The target was the bacterial very short patch repair endonuclease.

Target sequence: MDSLSPEHRSWNMSRIRGGDTKPELRLRSLLHRAGYRFRLHAKDLPGKPDIVLPRFRTAIFVNGCFWHRHPGCRFATTPSTRPEFWQTKFNGNVERDARNQATLEAAGWQVMVVWECELKSGPEAVLERVRSALREVA

Starting minibinder: DEALEELAMQIDEFIDKSGLDGLSFDMSQFDNKEEIREFLEFVEEQSKKSGKLSPEEIEKFKKLMNEFLKQQ

Co-folded model of the target and the binder:
Amino acid sequence: MDSLSPEHRSWNMSRIRGGDTKPELRLRSLLHRAGYRFRLHAKDLPGKPDIVLPRFRTAIFVNGCFWHRHPGCRFATTPSTRPEFWQTKFNGNVERDARNQATLEAAGWQVMVVWECELKSGPEAVLERVRSALREVA
Amino acid sequence: DEALEELAMQIDEFIDKSGLDGLSFDMSQFDNKEEIREFLEFVEEQSKKSGKLSPEEIEKFKKLMNEFLKQQ
């Protein structure tokens, strides 16, 4: 039985407990230290944003560069085998991300995308970009 | 289950040690075992190119990958 169940699709632990959760945890720590209050993984919002700041009506997605196709990023590589499969998967993610963002914005939310590579290479610059955006809507 | 979760964590740790930033092991992306295999084989290939891992570490990952796939 090779088909994946919904339970397998909910392995959010790899994003939270593995190395790939370090960038998201870093941003959470920076925001907390800066005095912001926020909610995590708001499942009642389109796309279930990783971080939500209700006071600022701001939703933040922390996106993996490979799966969400960070433009121009060296980590947004494309496997050479099965190109139709990979392109379909990537296009689906990009289209879903765009749809979720548009829906949130139409509902009056400010939406920010933070790429994991940005958090690794310049977490303080990411924090300042977030703070600037929060000041703009305050 | 806990055993499968432990294998997934070890896969994530391997990806992190390889320096393959942004190449997260996200189970929500996969619909079946073949898709998981394609991703893990890609991880192995990229890890070899990274130059950050010994042949022994890469061989250990191949065993980890096969064990994870066997439980799918």

Every structure and binding outcome described here was predicted by computation, and none was measured.

The first variant carried L23I, at a binder loop residue that rested against target F66. Predicted binding stayed about the same, and the parent was kept. Isoleucine still met F66 in a shifted pose, suggesting that either aliphatic shape suited this ring.

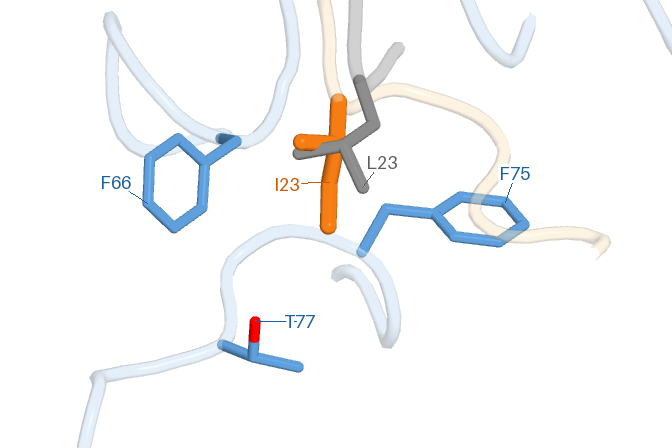
L23I (old side chain gray, new one orange) with target F66, F75 and T77 (blue). Dashes in these pictures mark polar contacts in a single prediction; only those that persist from model to model count as bonds in the text.

Next came D21G with E34K. Loop residue D21 had touched target F75 and formed a salt bridge with target K120, while E34 in helix 2 grazed target R82. The pair left the modelled complex about as stable and was not adopted. G21 only brushed K120, K34 had no steady partner, and binder G22 lost its backbone hydrogen bond to target F66. These interactions appeared dispensable.

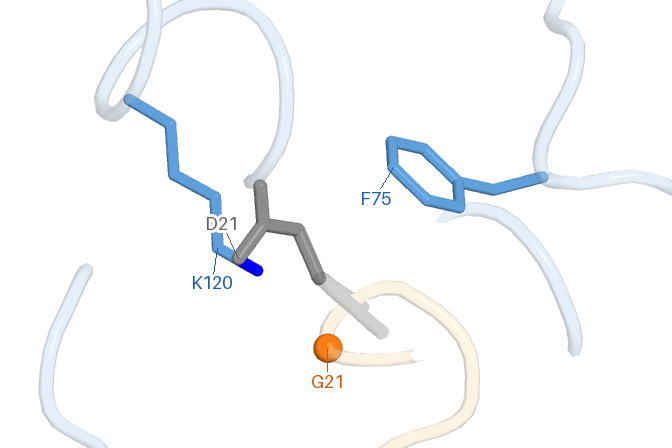
D21G with target F75 and K120.

F30A and D31W changed adjacent loop residues: F30 had lain against target L4 and W67, and D31 had paired with target K89. By the model, this variant was less likely to bind. The binder moved, with A30 just reaching target R17 and W31 meeting W67. Losing the phenyl ring, the salt bridge or both could have been responsible.

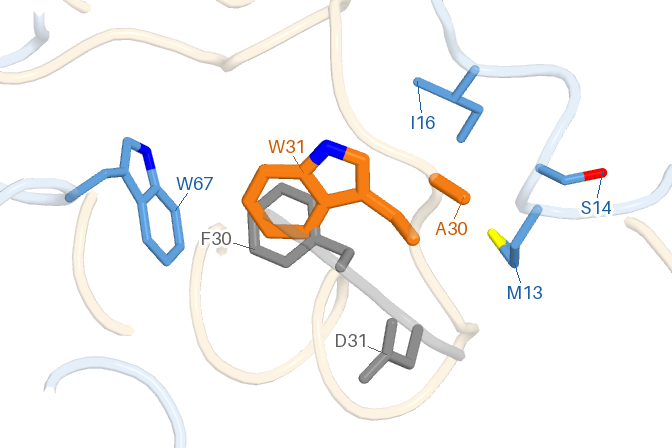
F30A and D31W with target M13, S14, I16 and W67, the old binder overlaid on the new pose.

Q29T replaced a loop glutamine that touched target W67 and made a backbone hydrogen bond to target K89 and another hydrogen bond to target N93. The prediction hardly changed, so the parent stayed. Threonine retained the W67 and K89 interactions but not the N93 bond, which apparently mattered little.

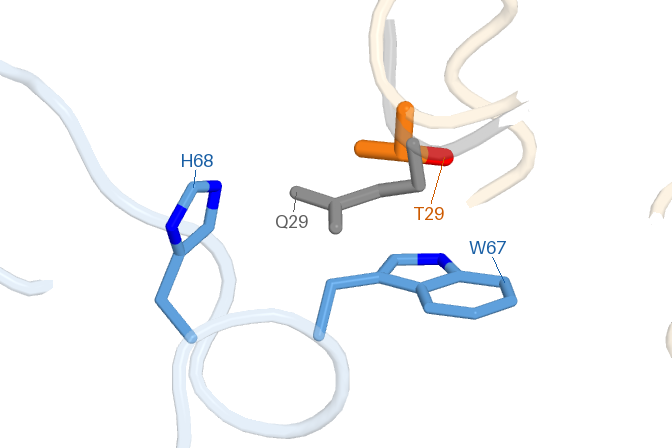
Q29T with target W67 and H68, the old binder overlaid on the new pose.

D21V removed the charge beside target F75 and K120. The model found binding about as likely as before, and the mutation was set aside. Valine touched both residues plus target C117, while binder D31 lost its salt bridge to target K89. Gains and losses may have cancelled.

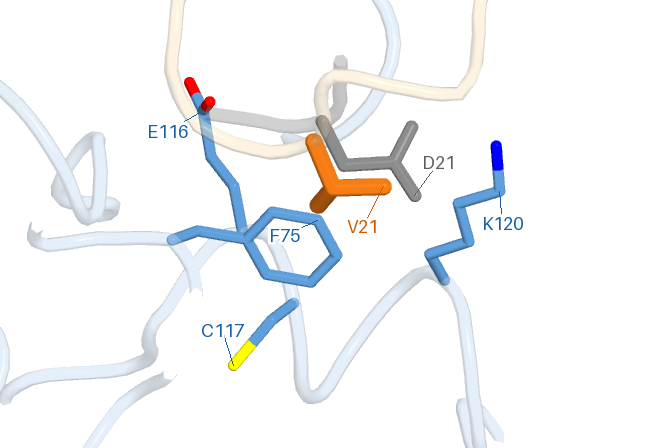
D21V with target F75, E116, C117 and K120.

D21I put a larger hydrophobic residue next to the same F75 and K120. It too was predicted to be neutral and was not kept. Isoleucine also reached target E116 and C117, and the binder's D31 salt bridge again disappeared. Covering more of this patch seemed to offer no net benefit.

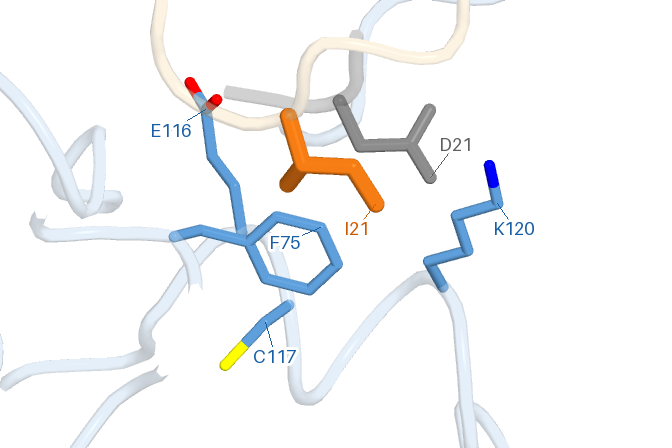
D21I with target F75, E116, C117 and K120.

K33N altered a helix 2 residue with no lasting target contact. Computed stability was essentially unchanged, and lysine was retained. Asparagine found no partner either, consistent with a position outside the interface.

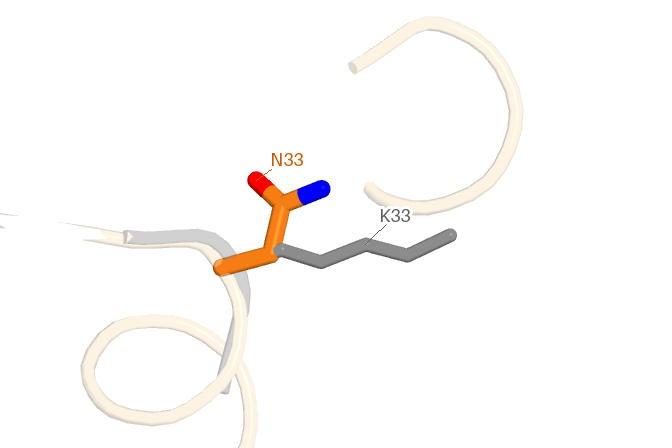
K33N, the old binder overlaid on the new pose, with no target residue close enough to draw.

F25G stripped the ring from a loop residue that had no stable contact with the target. It was predicted to destabilize the complex. Glycine made no contact either, so direct interactions did not explain the result. The pose shifted, and phenylalanine may have been supporting the loop's shape from within the binder.

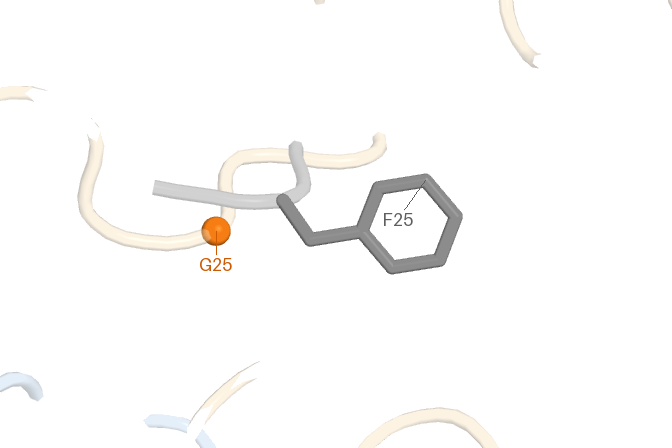
F25G, with no target residue close enough to draw.

S28D and Q29M were made together in the loop, where S28 had skimmed target R9 and Q29 had engaged target W67, K89 and N93. The variant was more likely to bind, by the model, and became the parent. D28 had no steady contact, while M29 kept W67 and the K89 backbone bond but gave up N93. In the shifted pose, binder E35 leaned on K89, while binder D21 lost its packing with target K120 and G22 its bond to target F66. Methionine's flexible, nonpolar chain may have suited the tryptophan better than glutamine or threonine did, but neither mutation was tested alone.

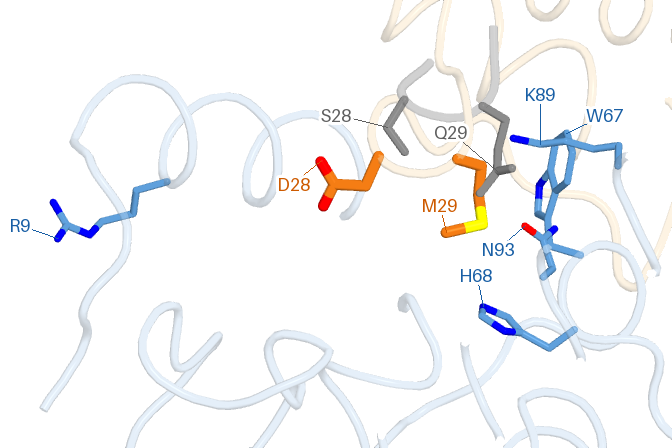
S28D and Q29M with target R9, W67, H68, K89 and N93.

E35D shortened a helix 2 residue that touched target F85 and formed a salt bridge with target K89. Predicted binding held level, and the parent remained. Aspartate preserved both interactions, suggesting that either acid could serve, and binder D16 gained a salt bridge to target K22.

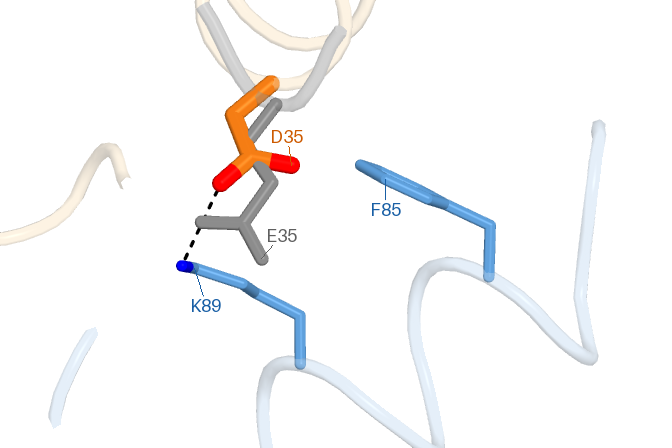
E35D with target F85 and K89.

E38L replaced a helix 2 glutamate that lay against target R82, F85 and W86 and formed a salt bridge with R82. The mutation was predicted to stabilize the complex and was carried forward. Leucine contacted R82 and F85 in an adjusted pose. A phenyl ring and the aliphatic stretch of an arginine probably favored a nonpolar neighbor enough to outweigh the lost charge pair.

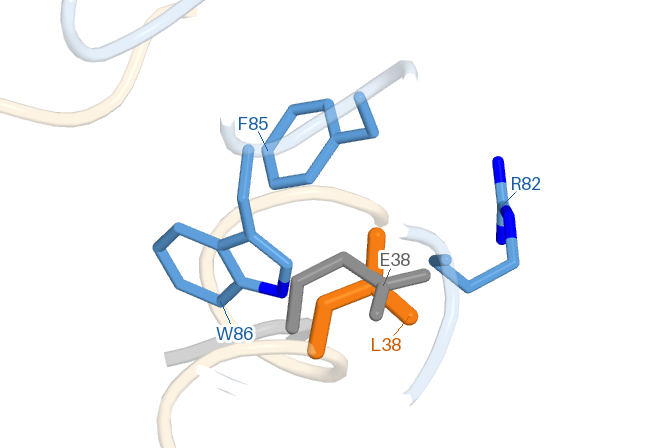
E38L with target R82, F85 and W86.

G22I added a branched side chain where the loop had lightly touched target C65, F66 and F75. Binding became far less likely, by the model. Isoleucine reached target F75 and E116, but binder D21 left F75 and binder M29 lost a contact it had in the parent with target H68. The loop may have needed glycine's small size or backbone freedom.

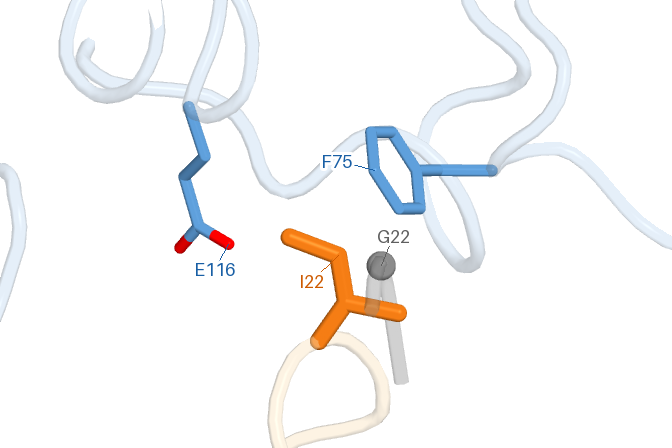
G22I with target F75 and E116.

D21K reversed the charge of a residue that, in this parent, rested only on target F75. It made no appreciable difference to the prediction and was not retained. Lysine also touched F75, so charge seemed unimportant here.

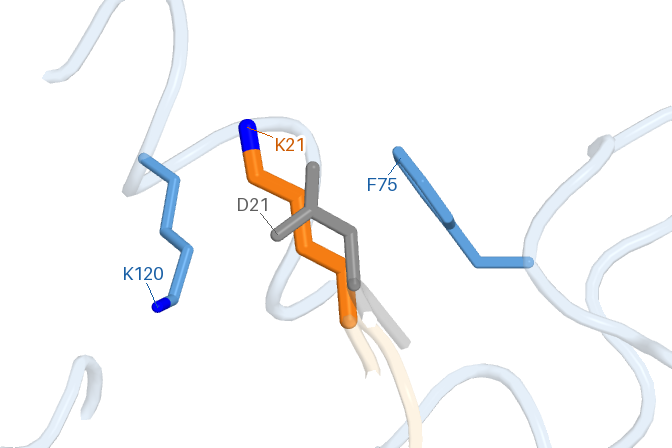
D21K with target F75 and K120.

D21V was then combined with I36V. D21 had contacted target F75, whereas I36 in helix 2 had no persistent partner in this parent. Together they were predicted to destabilize the complex. V21 spanned target F75, C117 and K120, V36 met target W11, and binder S24 picked up target T21 and E116. These added contacts did not explain the decline. D21V had been neutral alone, which cast suspicion on I36V, although that test used an earlier parent.

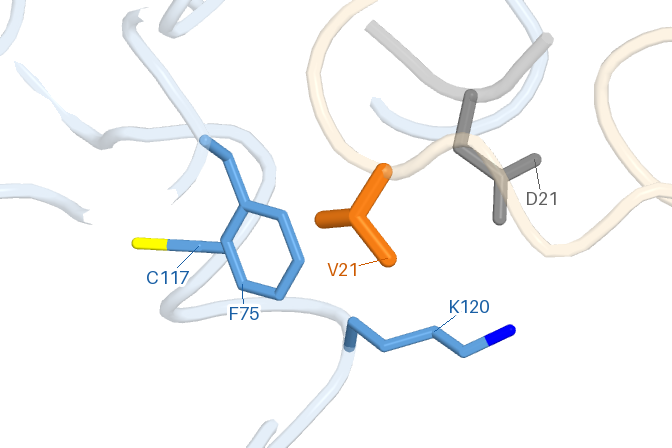
D21V with target F75, C117 and K120.

Another variant joined D31P, at the loop's salt bridge to target K89, with F42H, where helix 2 lay against target F66 and P79. The model judged it much less likely to bind. P31 scarcely reached K89, and binder M29 lost target H68. H42 kept both neighbors and hydrogen bonded to target T77, and further polar contacts formed elsewhere. The lost salt bridge, proline's rigid backbone or a more polar ring in a hydrophobic site could each have contributed.

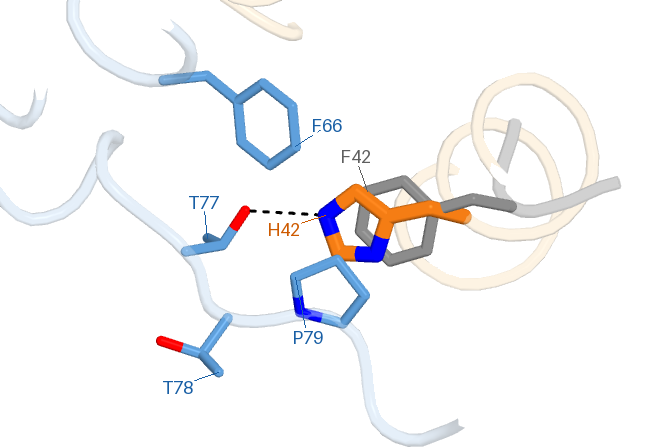
F42H with target F66, T77, T78 and P79.

D21V and F25V changed the residue beside target F75 and the loop phenylalanine that lacked a steady target partner. The modelled complex was less stable. V21 touched target F75, C117 and K120, while V25 stayed out of contact. As with F25G, the pose moved, consistent with an internal role for the ring, though F25V was not tested separately.

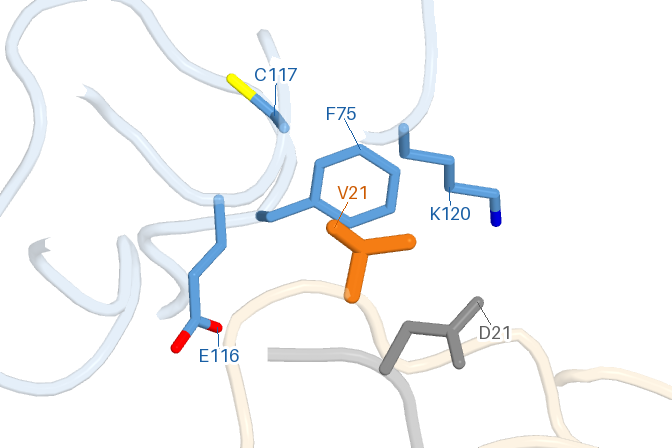
D21V with target F75, E116, C117 and K120.

Pairing D21V with D31P altered the aspartates that contacted target F75 and K89, respectively. This was predicted to destabilize the complex greatly. V21 again added target C117 and K120, but the salt bridge from position 31 and the contact of binder M29 with target H68 were gone. Both proline variants fared very poorly, making D31P the likelier cause.

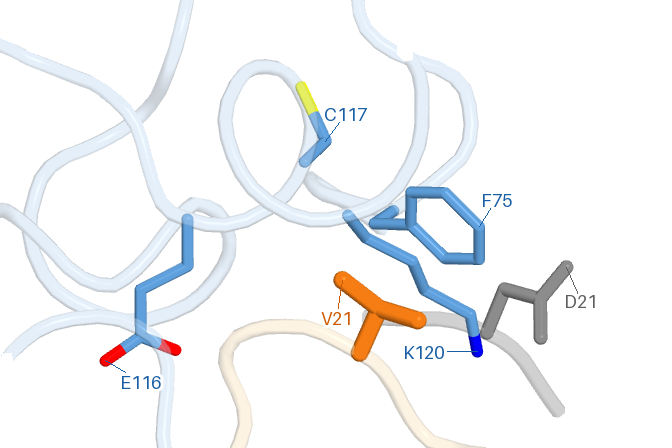
D21V with target F75, E116, C117 and K120.

D21V, beside target F75, was also tried with N32D, at a loop position with no regular target contact. By the model, the variant was less likely to bind. V21 made its usual contacts and D32 made none, while binder S24 gained target T21 and E116 and binder M29 lost target H68. An extra negative charge next to binder D31 may have disturbed the loop, but the contacts did not settle the cause.

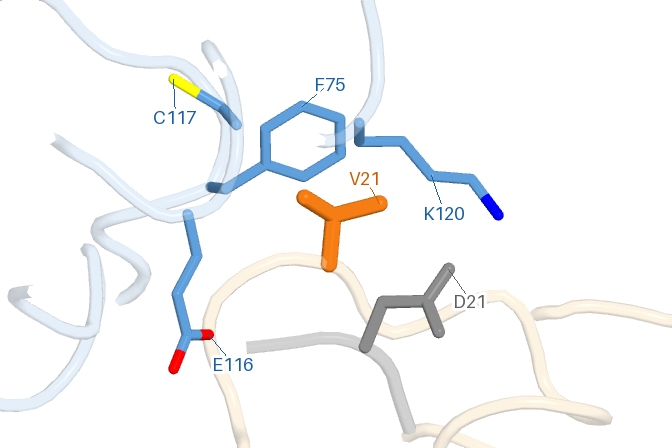
D21V with target F75, E116, C117 and K120.

The best design overall carried S28D, Q29M and E38L. By the model, it was far more likely to bind than the starting design, and its interface was predicted with confidence.

Final sequence: DEALEELAMQIDEFIDKSGLDGLSFDMDMFDNKEEIRLFLEFVEEQSKKSGKLSPEEIEKFKKLMNEFLKQQ

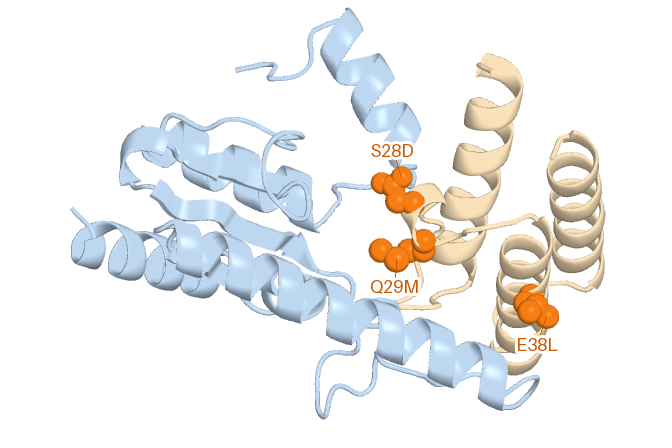
The final complex, with the target pale blue, the binder pale orange and the S28D, Q29M and E38L side chains as orange spheres.

The predictions favored a binder that covered the target's aromatic residues with nonpolar side chains. On the binder, that meant leucine or isoleucine at 23 against target F66, M29 and F30 against target W67, and L38 against target R82 and F85. Binder F39, never varied, met target F66, W67 and W86, and binder F42 met F66 and P79. Acidic residues at binder positions 31 and 35 paired with target K89, and binder residues 24 and 29 supplied backbone hydrogen bonds. Binder position 21 accepted charged or hydrophobic side chains.

The predictions also favored preserving the binder loop, with glycine at 22, phenylalanine at 25 and no proline at 31. Variants containing F30A, D31W, N32D, I36V or F42H were disfavored too, though these were seen only in pairs. Extra contacts around target C117 and K120 brought no predicted gain.